# A helical minibinder against a Uma2 family endonuclease

Our target is a Uma2 family endonuclease from Nocardioidaceae, or possibly one domain of it: METMTLSRADVIVREGPYTRAERDALPDDGRRHELLDGVLVMSPAPSIRHQRIVFRLAVTLDAAAPKTHIVLVAPTDVTLGPTTVLEPDVLVGRRTDFTEIDLPTAPLLAVEVLSPSTRLFDLGRKKELLAEAGCPSYWTIDPTRPELTVWQLTDGQYVAAEVVGPDDTWTATAPYPVTITPRDLLDD

Our starting binder, 64 residues long, is this: LERPLTEEEMEALAEAQKLAWDIYVELRKKGKFTKEAYKAFEESMEALIEIAEKNAELKQAAKQ

A model of the two together, with the target as the first chain:
Amino acid sequence: METMTLSRADVIVREGPYTRAERDALPDDGRRHELLDGVLVMSPAPSIRHQRIVFRLAVTLDAAAPKTHIVLVAPTDVTLGPTTVLEPDVLVGRRTDFTEIDLPTAPLLAVEVLSPSTRLFDLGRKKELLAEAGCPSYWTIDPTRPELTVWQLTDGQYVAAEVVGPDDTWTATAPYPVTITPRDLLDD
Amino acid sequence: LERPLTEEEMEALAEAQKLAWDIYVELRKKGKFTKEAYKAFEESMEALIEIAEKNAELKQAAKQ
């Protein structure tokens, strides 16, 4: 179908290659614009449920954060090169690493809340790019179980260090001590 | 998947995911990307992702 009907739930991909400057020049369309090594991926606005999970996780992380660390939510640019700009749902970085407008290096933690439309990117190319950039800890949250998978960077590759079930209470050591029970991210 | 992957197998899985992505991008660049090609890419990537997820579950269970 030549005319792909763009629903708010659909991801749009433009092959590029695009630079950060070219991405920044695009009009505001209400989508998240990420560059995956020159490939522009335009994600729809997240659902309310997705935003609520992001908020609850960010609050949990922020409450535990040392003063040397900043917790932010999307949209926040993580600039990993001239053709790679990611905007994780939640990130943690060292305060001194941020500029006024971005994080120009790998975060200490990146988190993605999975959705059907973005899952292939979050568990595929984005994960690979974060590993290449040296992001030591990457979390993915499957909100349907719910379940948290902790991908830990080991010898240049992410390995799943933890799979935390809905009712399991787990205490991270990276990026700093923080306790997570995945079901608490979903419940009111 | 019935046993955890070896380190070499995990590296091969990561390489397969990157190759699937590179083919996807190349087909789109050349205007040869069809509905059928996208569906094949999607199914291949999901299968590779499921292997990685099952490996994660097996490794978690082995810690017990």
């Amino acid at each position: 179908m030549e005319t792909m009907t763009l629903s708010r739930a659909d991801v749009i991909v433009r092959e590029g290659p695009y630079t950060r400057a070219e991405r920044d020049a695009l009009p505001d369309d209400g989508r998240r614009h990420e560059l995956l090594d020159g490939v522009l991926v335009m994600s729809p606005a997240p659902s309310i449920r997705h935003q609520r999970i992001v908020f609850r996780l960010a609050v949990t992380l922020d409450a535990a954060a040392p003063k040397t660390h900043i917790v932010l939510v999307a949209p926040t640019d993580v600039t990993l090169g001239p053709t790679t700009v990611l905007e994780p749902d939640v990130l943690v970085g060292r305060r001194t690493d941020f500029t006024e407008i971005d994080l120009p290096t790998a975060p200490l933690l990146a988190v993605e809340v999975l959705s059907p439309s973005t899952r292939l990117f979050d568990l595929g190319r984005k994960k690979e790019l974060l590993a290449e950039a040296g992001c030591p800890s990457y979390w993915t949250i499957d909100p349907t179980r719910p379940e948290l998978t902790v991908w830990q960077l080991t010898d240049g590759q992410y390995v799943a260090a933890e799979v935390v079930g809905p009712d399991d209470t787990w205490t991270a050591t990276a990026p700093y001590p923080v306790t997570i029970t995945p079901r608490d991210l979903l419940d009111d | 998947l019935e046993r955890p992957l070896t380190e070499e197998e995990m590296e091969a899985l990561a390489e397969a995911q990157k190759l699937a992505w590179d083919i996807y991008v190349e087909l789109r660049k050349k205007g040869k990307f069809t509905k059928e090609a996208y569906k094949a890419f999607e199914e291949s990537m999901e299968a590779l992702i499921e292997i990685a997820e099952k490996n994660a579950e097996l490794k978690q269970a082995a810690k017990q």

The site we are looking at spans several pieces of the target's fold. Strands and loops supply V13 to P17 and L36 to V39. A helical stretch from R119 to E132 mixes charged and hydrophobic side chains, and beyond it come the loop residue R145 and strand residues from E147 to V163.

Everything here is computed rather than measured: the structures are predictions, and so is every outcome. We compare each mutant with the parent sequence, meaning the best design so far.

## The binder's two helices

We begin with R28V, in the binder's first helix. This variant is predicted to engage the target about as strongly as the parent sequence does, so we keep R28. A long, positive side chain becomes a short, branched one, but neither version can be placed reliably on the target, which leaves us no contacts to compare.

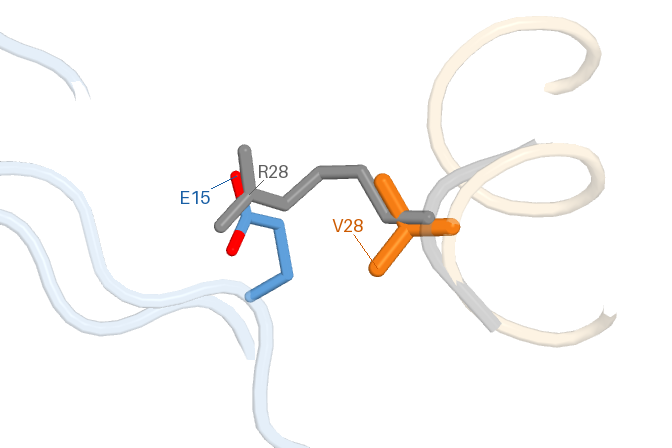
R28V near target E15, with the old binder laid onto the new pose; in close-ups the old side chain is gray, the new one orange and target residues blue. Here and below, any dashes link polar atoms that lie close in one sampled model; the discussion ignores those that don't recur across predictions.

In the same helix we have W21Y. It would seem that this leaves predicted affinity lower. Tyrosine is still aromatic but offers less surface than tryptophan, which may matter, although the binder's position is uncertain with either residue.

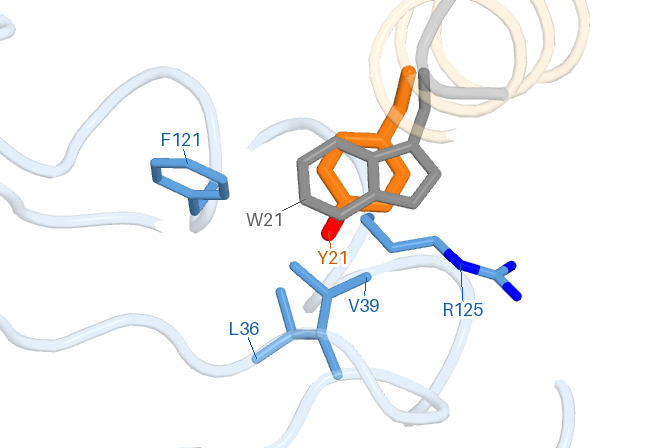
W21Y with target L36, V39, F121 and R125.

Now take E46L with E57G, both in the second helix. This mutant is expected to bind less avidly than the parent sequence. Two negative charges go, and glycine tends to loosen a helix, but we have no dependable complex and cannot divide the blame.

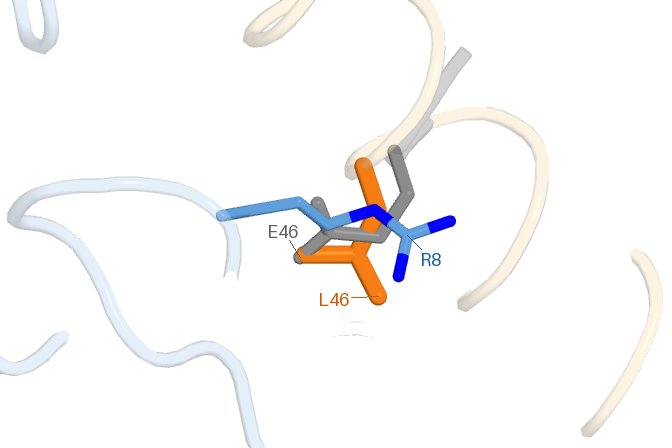
E46L near target R8, with the old binder laid onto the new pose.

Back in the first helix, V25F leaves us with a weaker binder in the prediction. Phenylalanine is hydrophobic like valine and needs much more room. Crowding is one possibility, though the placement is too doubtful to show it.

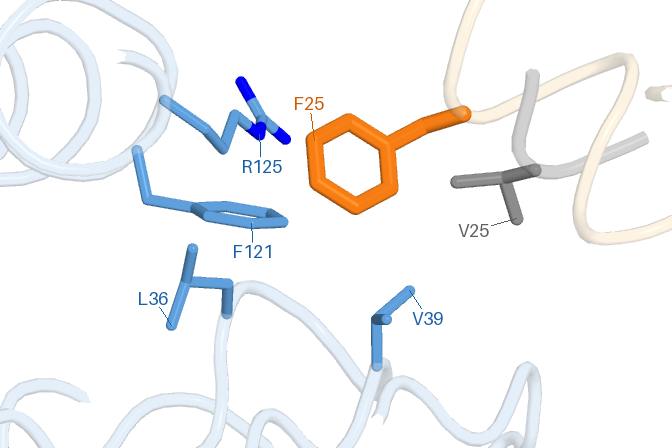
V25F with target L36, V39, F121 and R125.

M10R lies early in that helix. This variant is computed to engage the target less strongly than the parent sequence. A flexible, nonpolar side chain becomes a charged one, and no trustworthy contacts tell us why that costs anything.

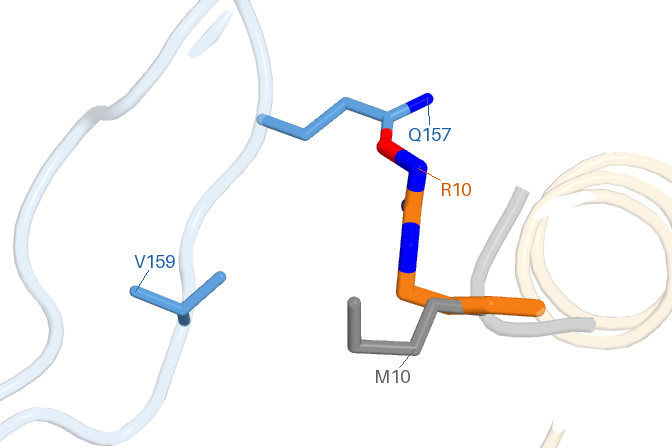
M10R with target Q157 and V159.

Next, M45W and I49V come together, a turn apart in the second helix. The pair would seem to lower modelled affinity. One hydrophobic side chain grows while its neighbor shrinks, reshaping that face of the helix. The binding mode stays unresolved, and either substitution could be responsible.

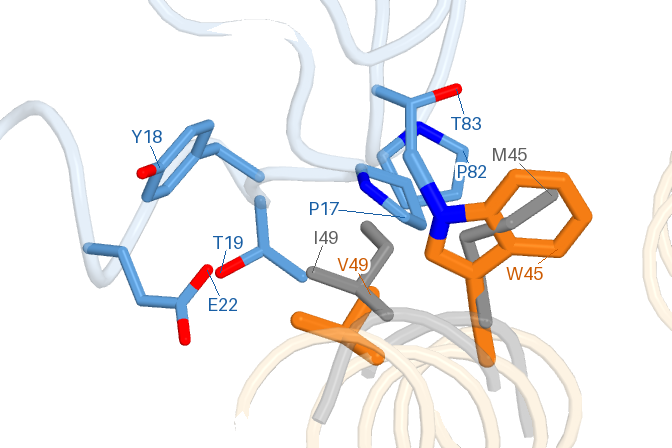
M45W and I49V with target P17, Y18, T19, E22, P82 and T83, the old binder laid onto the new pose.

One turn further along is E53D. By the prediction, this mutant should bind less avidly than the parent sequence. Aspartate keeps the charge on a side chain one carbon shorter and is less comfortable in a helix. Either property could matter, and the uncertain geometry cannot settle which.

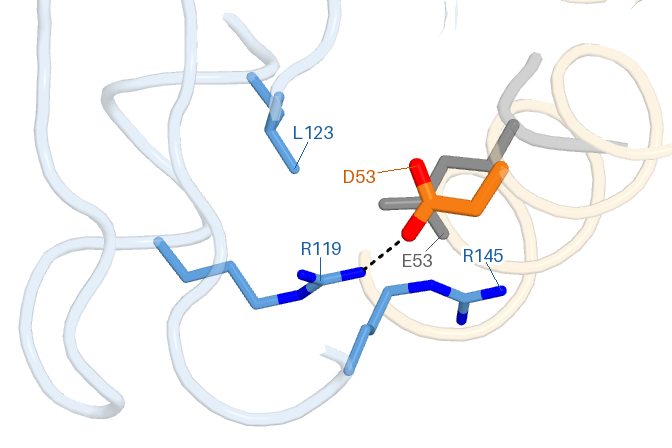
E53D with target R119, L123 and R145.

K18Y with A56I changes one position in each helix, and leaves a weaker predicted binder. A positive charge gives way to an aromatic ring, and a small side chain to a bulky one. Without a settled complex, we cannot explain the result or separate the two.

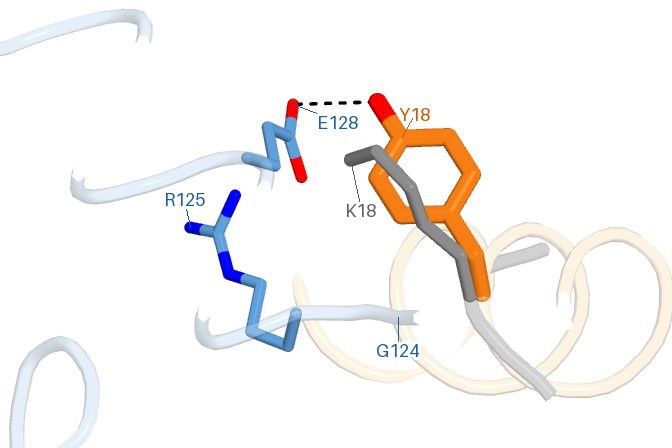
K18Y with target G124, R125 and E128, the old binder laid onto the new pose.

Now consider R28F in the first helix with K63L at the end of the second. This variant is predicted to engage the target less strongly than the parent sequence. Both substitutions trade positive charge for hydrophobic surface, but again there are no reliable contacts to interpret.

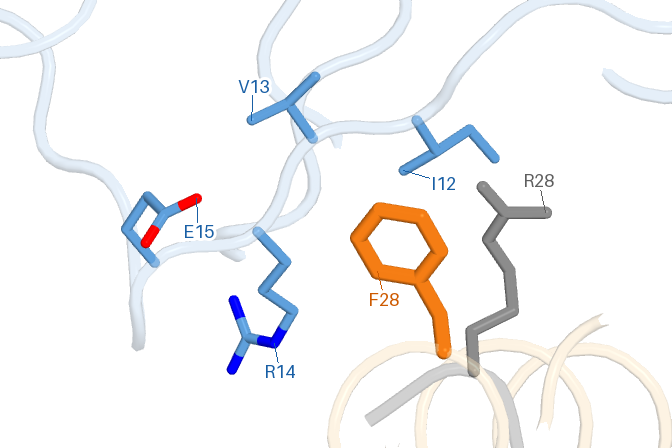
R28F with target I12, V13, R14 and E15.

We return to the tryptophan with W21D, accompanied by Q60H in the second helix. It would seem that these leave computed affinity lower. Losing the large ring would fit what we saw with W21Y, although the histidine may contribute and the placement remains in doubt. Our parent sequence is still the starting design.

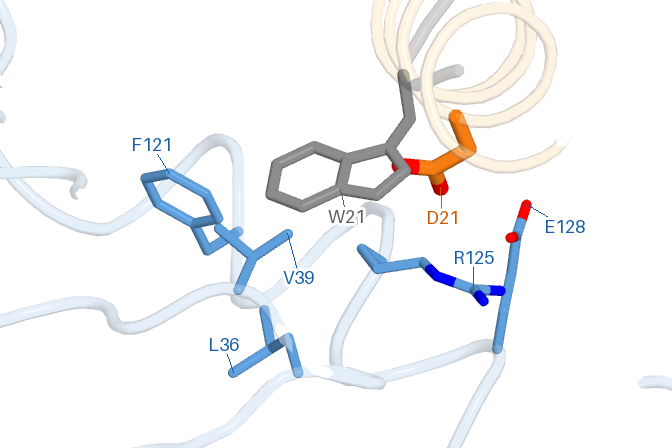
W21D with target L36, V39, F121, R125 and E128.

## The target's loop and strands from R145 to Q157

E57R reverses a charge in the second helix. This mutant is expected to bind far more avidly than the parent sequence, and we carry it forward. The binder now takes up a well-defined position, with its R57 forming a salt bridge to target E147 and lying against target R145.

Notice that this brings two arginines close together. The likely reading is that pairing with E147, which the old glutamate would have repelled, outweighs the nearby like charge. E57G also removed the acid, but it offered no salt bridge and came with another substitution.

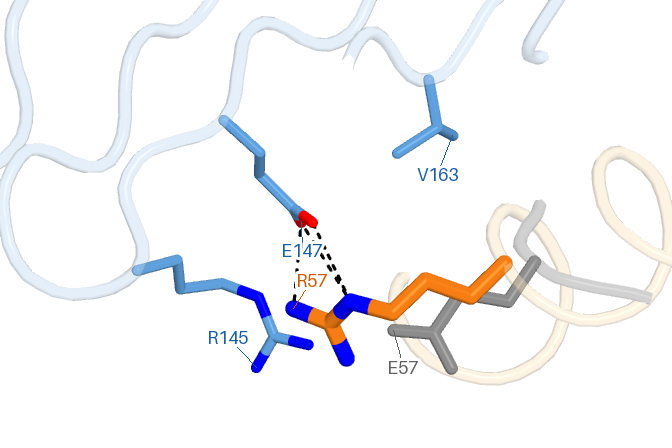
E57R with target R145, E147 and V163.

On this new parent sequence, A14E in the first helix leaves an about equally good binder in the prediction, so we keep the alanine. A14 only grazes target E128 and Q157, whereas the glutamate makes a hydrogen bond to Q157. Elsewhere, binder E42 settles against target L120. Added contacts, then, need not mean a better design.

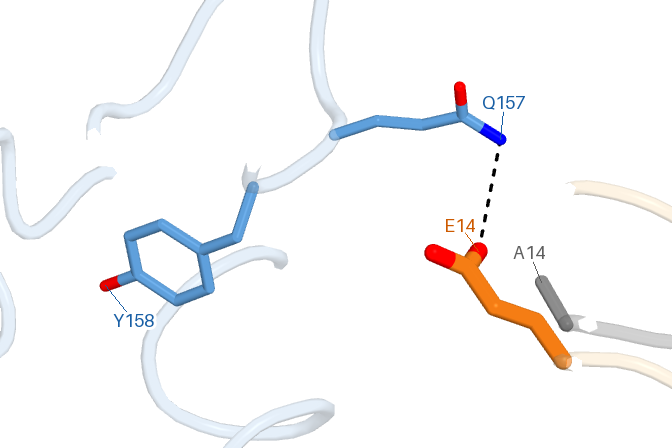
A14E with target Q157 and Y158.

## The target helix at R119

Here is E46L by itself, in the second helix. This variant is computed to engage the target far less strongly than the parent sequence. Binder E46 rests against target R119 and forms a salt bridge with it. Leucine cannot supply that pairing, and the binder no longer has a reliable position. Since this is a single substitution, we can infer that the acid helps anchor the complex.

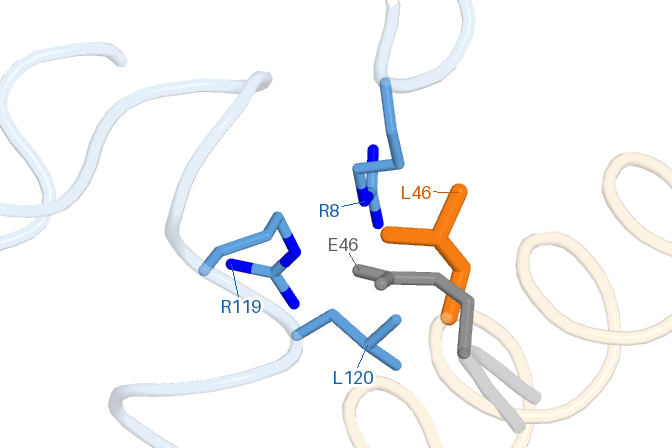
E46L with target R8, R119 and L120, the variant laid onto the earlier design's pose.

Now try E46V together with E50R, a turn away. These would seem to leave predicted affinity far lower, and the parent sequence stays. Valine cannot make the salt bridge to target R119 either, and binder E50, which only brushed that arginine, now shares its charge. The placement becomes uncertain again. Losing E46 could be enough, so we cannot say what E50R adds.

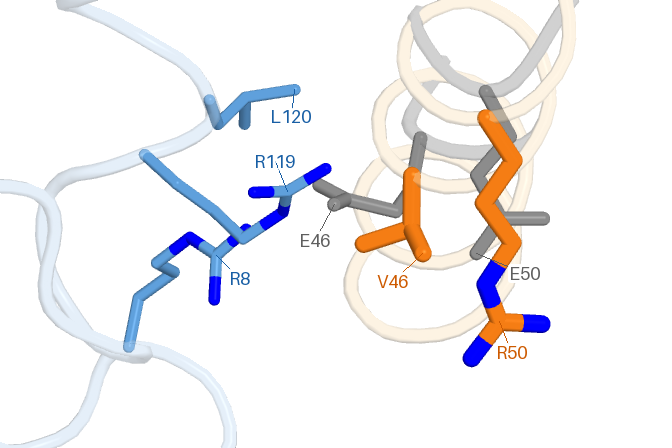
E46V and E50R with target R8, R119 and L120, the variant laid onto the earlier design's pose.

## The target's E15 loop and the strand around Q157

K29R in the first helix and K59R in the second both exchange lysine for arginine. The prediction is that this mutant should bind more avidly than the parent sequence, and both substitutions go forward.

Binder K29 already leans on target E15. R29 keeps that contact and adds a hydrogen bond to the backbone of E15, the kind of bond that arginine's broad, donor-rich tip makes readily. Binder position 59 only skims target V159 and A160, before and after. The contacts point toward R29, but no mutant tests it alone.

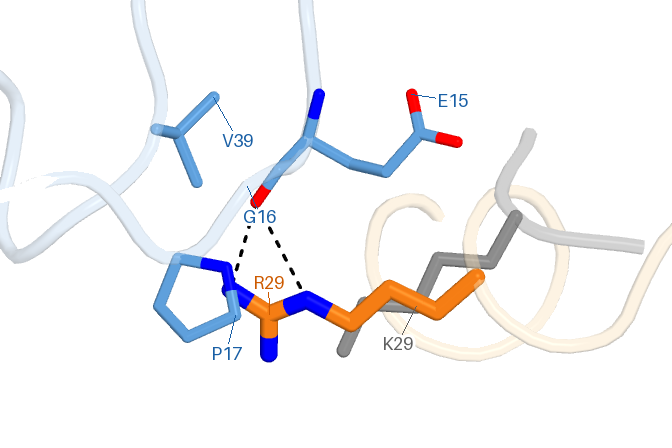
K29R with target E15, G16, P17 and V39.

We revisit the first helix with A14D. This leaves a stronger predicted binder, which becomes the parent sequence. The alanine had only glancing contact with target E128, while the aspartate forms a hydrogen bond with target Q157. Binder W21 also gains packing against target L36.

Remember that glutamate reached Q157 too, without a clear gain. Perhaps the shorter side chain gives up less freedom in making the bond, or lets the helix sit better. But the parent sequences differ, and the hydrogen bond alone does not explain the contrast.

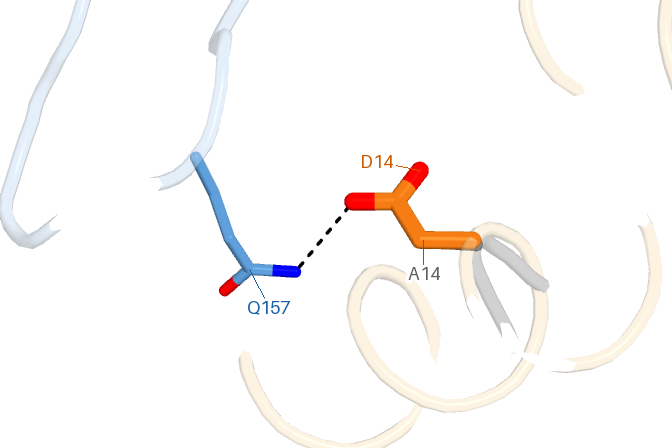
A14D with target Q157.

## The target surface around L120

E42F puts an aromatic ring into the second helix. This variant is predicted to engage the target less strongly than the parent sequence, so E42 stays. The glutamate scarcely reaches target L120, while phenylalanine lies against both L120 and target R8. Over in the first helix, however, W21 loses its packing with target L36, and R28 loses its packing with target V13. The ring may gain its local fit by shifting the rest of the binder.

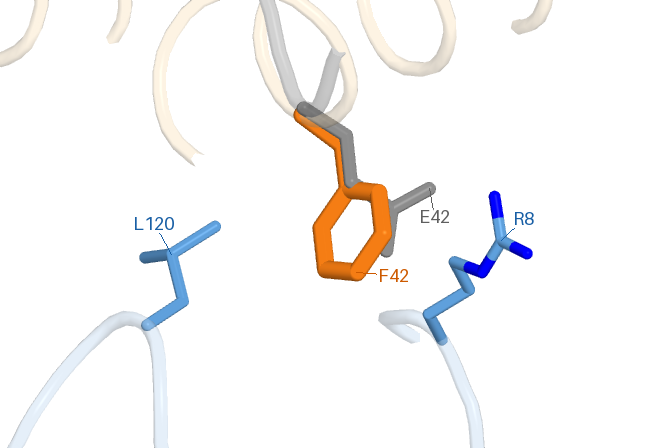
E42F with target R8 and L120.

## The whole interface

The best design in the series carries A14D, K29R, E57R and K59R. It ranks far above the start, and its interface is predicted with confidence.

Here is its sequence: LERPLTEEEMEALDEAQKLAWDIYVELRRKGKFTKEAYKAFEESMEALIEIAEKNARLRQAAKQ

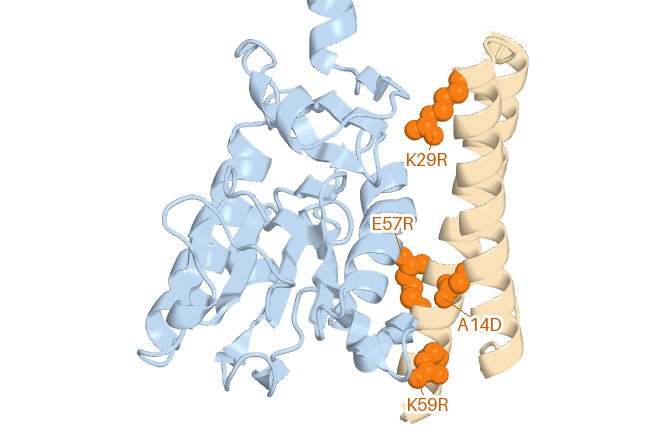
The whole final complex, with the target pale blue, the binder pale orange and the side chains that differ from the start as orange spheres.

So what does this target want? Along the binder's first helix, the predictions favor a hydrophobic center with polar residues on either side. W21 lies against target L36, V39, F121 and R125, V25 against target V39, and K18 against target E128. On one side, a short acid at position 14 bonds to target Q157. On the other, R28 and R29 bond to the backbones of target V13 and E15 respectively, and R28 also forms a salt bridge with E15.

Along the second helix, the predictions favor matched charges. The clearest cases are glutamate at 46 for target R119 and arginine at 57 for target E147. Binder E53 also pairs with R119, while hydrophobic M45 and I49 cover target L120, with I49 reaching target L123 as well. In this design, binder R59, Q60 and K63 bond to the target backbone at A160, V163 and A161 respectively, and K63 pairs with target E162, though none of those three positions is tested alone.

Above all, the predictions argue against a hydrophobic residue at 46 or an acid at 57, and they also disfavor phenylalanine at 42. More tentatively, because those complexes are poorly defined, they favor keeping the large ring at 21, the modest side chain at 25 and the full reach of glutamate at 53.